# Side-chain preferences of a minibinder against a DUF5348 domain-containing protein

The target is a DUF5348 domain-containing protein from Eubacteriales.

Target sequence: MESDQVFEDYNMYNYGDVIRLETDWYEKNGFPFKRGSCYKVKYQYFDWVITDRGSFSIEDVKKV

Starting minibinder sequence: PSFDEVAPRVLAKLSPADRAELLSLARKAAAARSRDERMEQIKLAGKVLRRNRDLVESVAGPGSGYADDAAFTVIVLDEVARQNQ

Backbone model:
């Protein structure tokens, strides 16, 4: 397994994709989003994924 | 409304002190040497927006949650930096 597979996941978040938050950084730092919660993608802003219910760095999420 | 539409309106209504703090954080985030350093500035910027929650909601709508959104925080930082190039 090479880091290239992580890079592929890193680049592609489209309208309608479902993602899961994989870190507790947000709730620990005042953003009320729990690790393990799922969200439906609206769009991507640079390295951030925007949803109706919260937005996250692409490094912090995985597609489900 | 979109984050891009709301961010400049929030910035225009913030106190000069809070706007200056956000500009300082935006410059630190842009100069950050690591992801952790950048995320620290985003955390601190989030605190500024949350203490101004009523103002953010007056622009974005009641219950919108923009003051709790990390990407909105980043978009505000990008906008204040853009306004002060």

All structures and statements about binding here come from computation, not from experiment.

## Helix 3 and the start of helix 1

The first variant, with valine in place of Gly46 in binder helix 3, scores far below the starting design. The glycine only grazes target Phe31, and with valine the complex cannot be modelled with confidence. The helix probably passes too close to the target here to admit a branched side chain. The starting design remains the current lead.

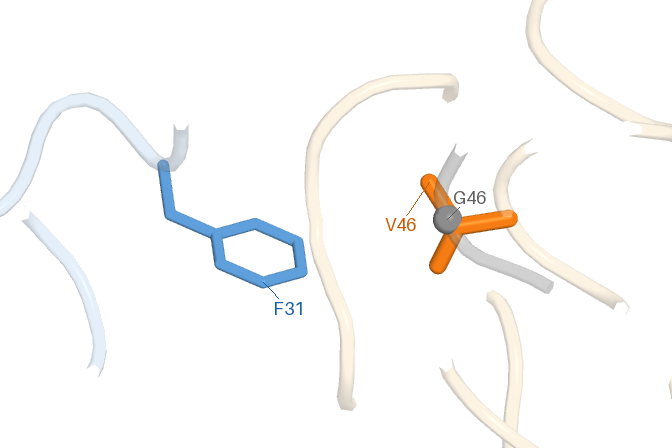
Valine (orange) in place of binder Gly46 (gray), with target Phe31 in blue. Only one of the repeated predictions is pictured each time, with dashes for its possible hydrogen bonds; the description keeps to bonds found in a majority of the models.

Aspartate in place of Glu40, also in helix 3, is expected to reduce affinity and is not kept. Neither residue holds a steady contact with the target, so the interface offers no explanation, although aspartate's lower helix propensity may contribute.

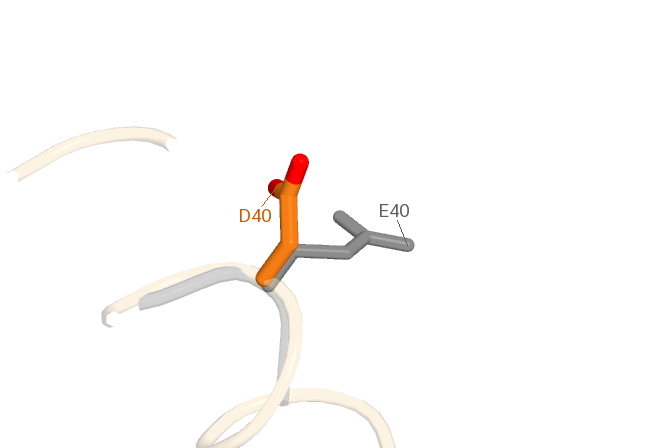
Aspartate in place of binder Glu40, with no target residue near enough to draw.

Leucine in place of Asp4, in helix 1, is predicted to be beneficial. The aspartate has no lasting contact with the target, whereas leucine just reaches target Tyr45. A nonpolar side chain may suit this aromatic neighbor better, or may simply stabilize the helix. This variant becomes the current lead.

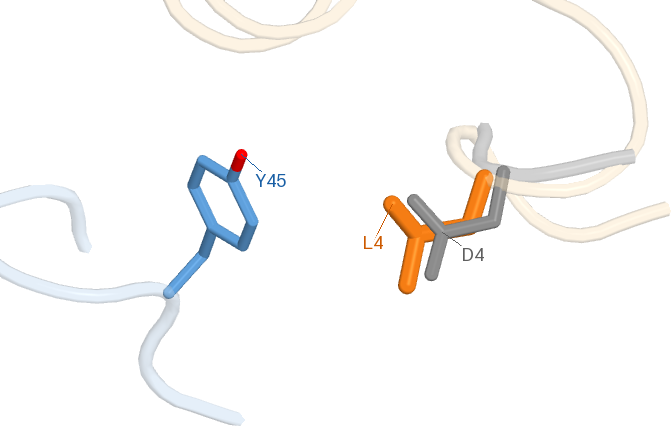
Leucine in place of binder Asp4, with target Tyr45.

## The loop before helix 4

With asparagine in place of Asp69, predicted binding is far weaker, and the mutation is set aside. This loop aspartate rests against target Ser55 and hydrogen-bonds to both its backbone and its side chain; the variant yields no reliable binding geometry. Asparagine removes the charge and exchanges an acceptor oxygen for a donor group, which plausibly upsets that arrangement.

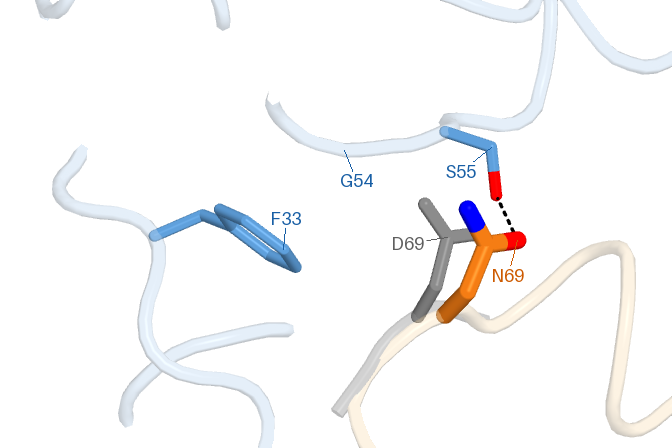
Asparagine in place of binder Asp69, with target Phe33, Gly54 and Ser55.

Glutamate in place of the neighboring Asp68 is predicted to be neutral. Both acids lie against target Pro32, so the extra methylene brings no new partner. The current lead keeps its aspartate.

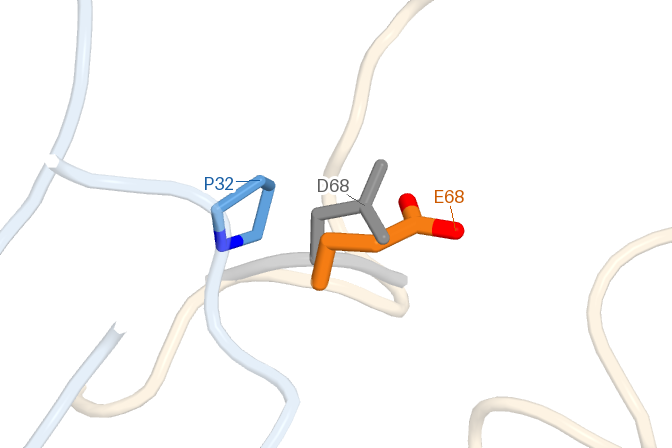
Glutamate in place of binder Asp68, with target Pro32.

## Helix 3 and the end of helix 4

A variant with glycine in place of Lys43, in helix 3, outperforms the current lead in silico. The lysine leans on target Trp25 and Asn29 and hydrogen-bonds to the latter, while glycine only brushes these residues and target Phe31. Elsewhere, binder Arg35 gains a hydrogen bond to target Ser57, binder Phe3 loses its packing with target Ile50, and binder Met39 and Ile42 lose theirs with target Trp48. These contacts do not readily explain the gain, but removing a long side chain may let the helix settle differently. Gly43 joins Leu4 in the current lead.

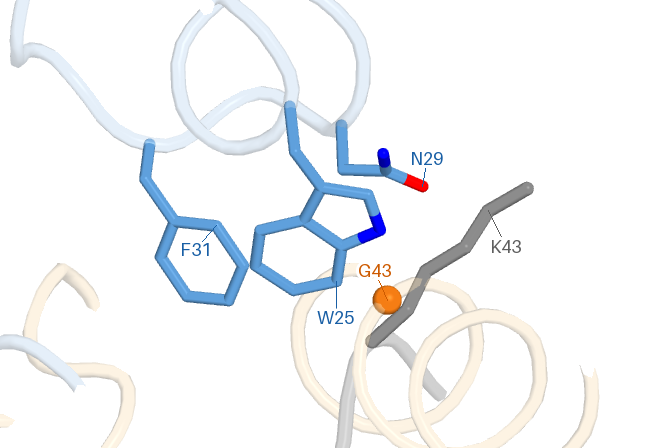
Glycine in place of binder Lys43, with target Trp25, Asn29 and Phe31.

Leucine in place of Asn84, at the end of helix 4, scores about level with the current lead. Neither side chain engages the target consistently, which fits the indifference to polarity. The mutation is not carried forward.

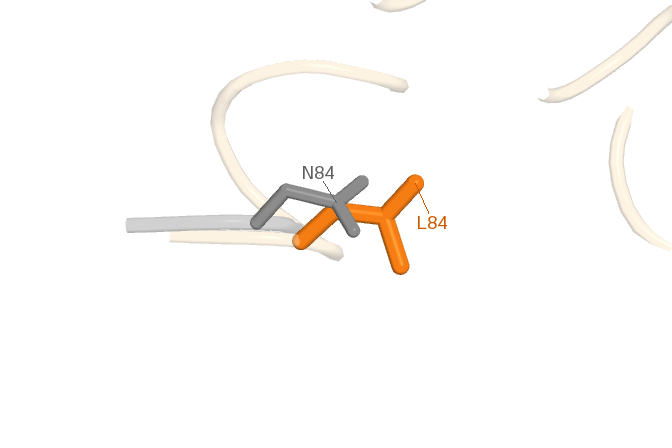
Leucine in place of binder Asn84, with no target residue near enough to draw.

Methionine in place of Arg35, in helix 3, is predicted to be strongly deleterious. The arginine forms salt bridges with target Glu59 and Asp60, lies along Glu59 and hydrogen-bonds to target Ser57. With methionine, the binder has no dependable placement, most likely because an uncharged side chain cannot complement this acidic patch. Arg35 stays.

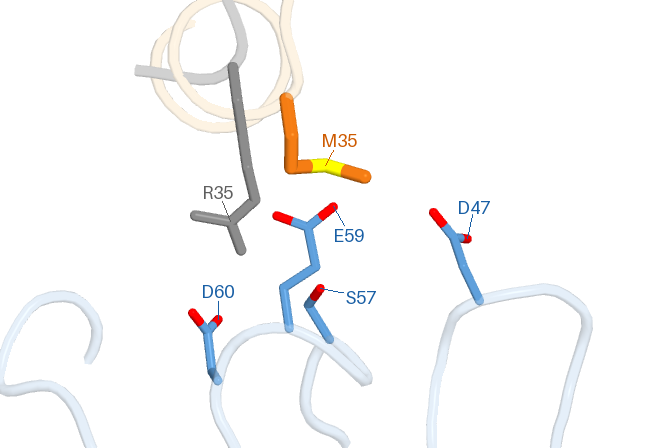
Methionine in place of binder Arg35, with target Asp47, Ser57, Glu59 and Asp60.

Isoleucine in place of Gly46 scores far below the current lead and is discarded. Glycine's light contact with target Phe31 gives way to an uncertain model of the complex. Like valine, isoleucine branches next to the backbone, where space appears to be scarce.

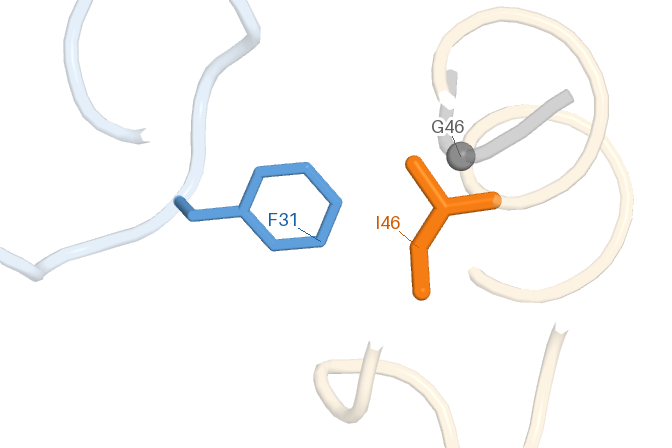
Isoleucine in place of binder Gly46, with target Phe31.

Lysine in place of Gly46 is expected to reduce affinity sharply. Where glycine sits beside target Phe31, lysine gives no trustworthy bound structure. Because a flexible, charged residue fares as poorly as the branched hydrophobic ones, size is the likely common cause. The glycine is retained.

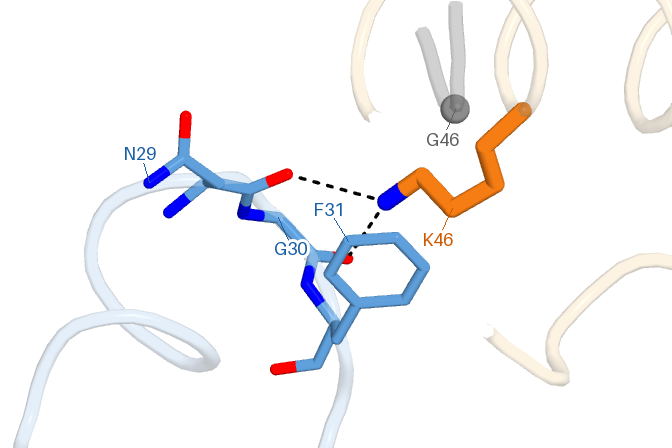
Lysine in place of binder Gly46, with target Asn29, Gly30 and Phe31.

## The loop and the start of helix 4

Glutamate in place of Asp68, now in a binder carrying Gly43, underperforms in silico and is not adopted. Either acid still sits against target Pro32, leaving the decline unexplained. The same mutation is predicted to be neutral alongside Lys43, so its effect may depend on the surrounding sequence.

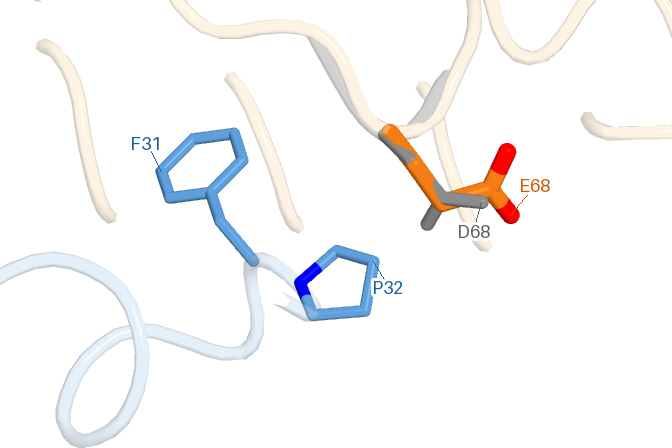
Glutamate in place of binder Asp68, with target Phe31 and Pro32.

Tyrosine in place of Thr73, in helix 4, makes predicted binding much weaker. Threonine has only a glancing contact with target Phe31, and the tyrosine variant cannot be positioned reliably. The large ring probably has no room here, and the current lead keeps Thr73.

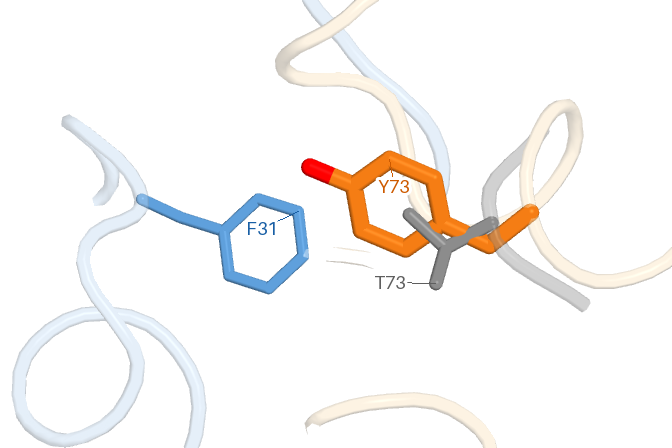
Tyrosine in place of binder Thr73, with target Phe31.

Isoleucine in place of the adjacent Val74 scores far below the current lead and is dropped. Both side chains pack against target Trp48, so no partner is lost. The added carbon may instead crowd the indole ring.

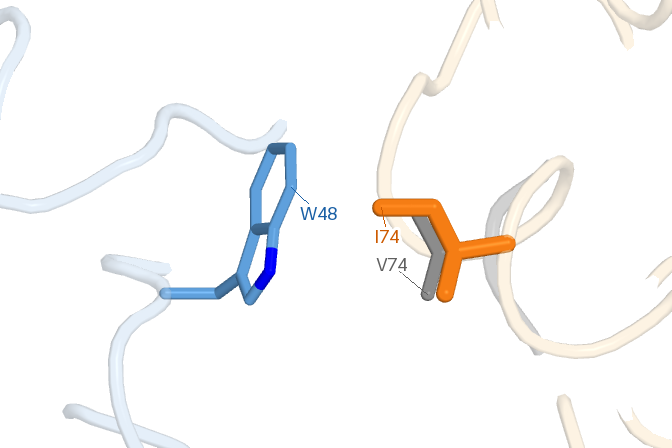
Isoleucine in place of binder Val74, with target Trp48.

Asparagine in place of Asp69, this time alongside Gly43, is predicted to be deleterious. Asparagine keeps a hydrogen bond to the side chain of target Ser55, but loses aspartate's packing there and its bond to the serine backbone. The backbones of binder Ala70 and Ala71 gain hydrogen bonds to that serine, while Ala70 no longer packs against target Tyr26. The loop seems to adjust without fully compensating for the carboxylate, and Asp69 is kept.

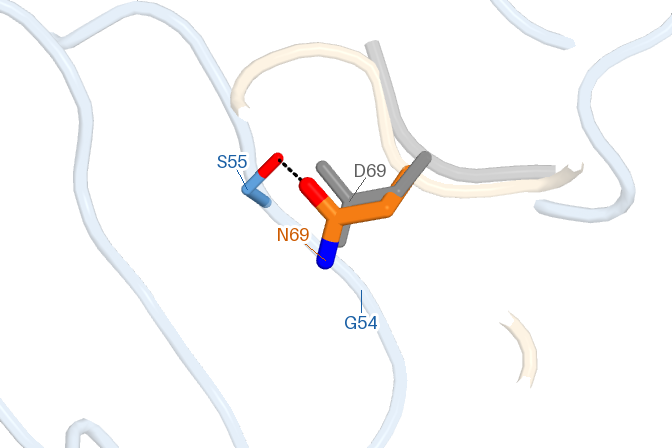
Asparagine in place of binder Asp69, with target Gly54 and Ser55.

## Around target Trp25, Trp48 and Ile50

With isoleucine in place of Met39, in helix 3, the design underperforms in silico by a wide margin. Methionine lies against target Trp25, whereas the variant has no well-defined binding mode. An unbranched, flexible chain can presumably follow the ring in a way that isoleucine cannot. The current lead is unchanged.

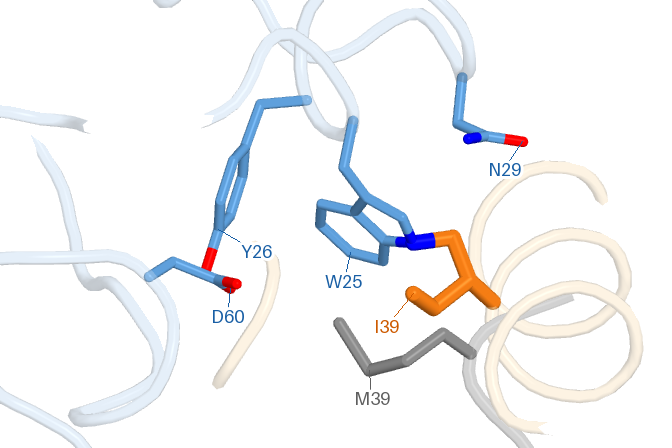
Isoleucine in place of binder Met39, with target Trp25, Tyr26, Asn29 and Asp60.

Serine in place of Val74, in helix 4, is expected to enhance affinity greatly. Serine preserves valine's contact with target Trp48, and binder Met39 and Ile42 regain their packing against that tryptophan. Taken with the isoleucine result at position 74, this suggests that a smaller side chain lets helices 3 and 4 close around the ring. Ser74 is carried into the current lead.

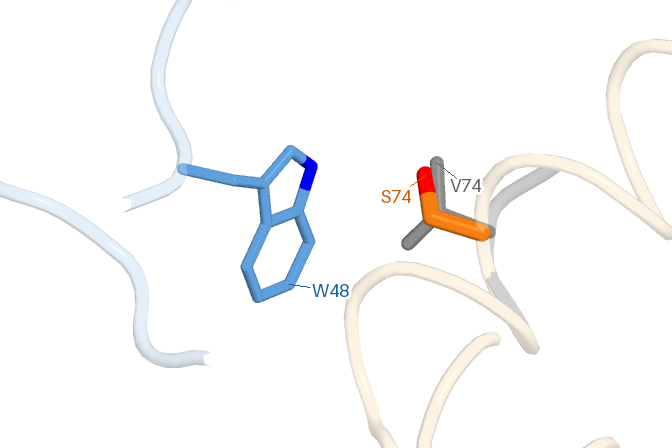
Serine in place of binder Val74, with target Trp48.

Glutamine in place of Phe3, in helix 1, scores below the current lead and is not retained. Phenylalanine skims target Ile50 and Ser55, while glutamine has no steady partner. Binder Asp69 also stops packing against target Ser55, although the backbone of binder Ala71 gains a hydrogen bond to it. The aromatic ring may help seat the loop despite its light direct contact.

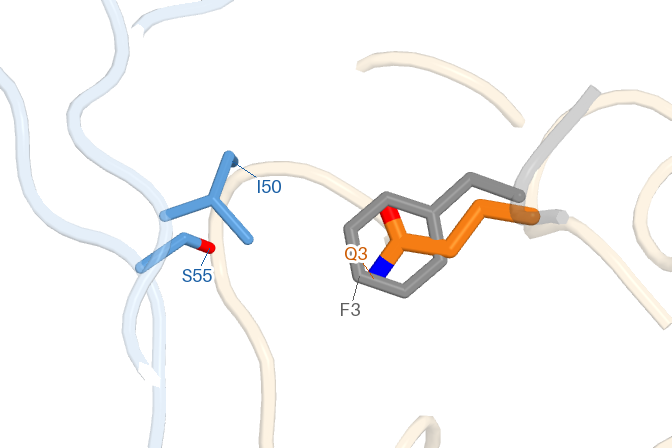
Glutamine in place of binder Phe3, with target Ile50 and Ser55.

## The interface as a whole

The best design combines Leu4, Gly43 and Ser74. It scores far above the starting design, and its interface is modelled with confidence.

Its sequence is: PSFLEVAPRVLAKLSPADRAELLSLARKAAAARSRDERMEQIGLAGKVLRRNRDLVESVAGPGSGYADDAAFTSIVLDEVARQNQ

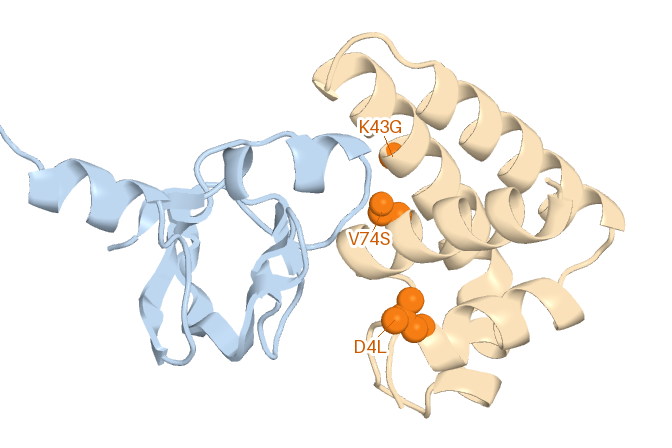
The whole complex, with the target pale blue, the binder pale orange and the mutated positions Leu4, Gly43 and Ser74 as orange spheres.

The predictions favor a binder that fits closely around the target's aromatic residues. Target Trp48 is met by binder Met39, Ile42, Ala70, Ala71 and Ser74, with flexible methionine preferred to isoleucine at position 39 and small serine preferred at 74. Met39 also covers target Trp25, Ala70 reaches target Tyr26 and Phe31, and binder Ile75 supplies a nonpolar contact with target Tyr45.

Around this core, the favored polar residues are arginine at binder position 35, for target Glu59 and Asp60, and aspartate at 69, for target Ser55. Binder Asp68 rests on target Pro32 and gains nothing from lengthening. Binder Arg50, which no variant tests, hydrogen-bonds to the backbone of target Asn29 and Gly30.

Elsewhere in the binder, the predictions favor glycine at 43 and 46, hydrophobic residues at 3 and 4, and glutamate over aspartate at 40. They argue most strongly against added bulk at 46, 73 or 74, branching at 39, and loss of the charge at 35 or 69.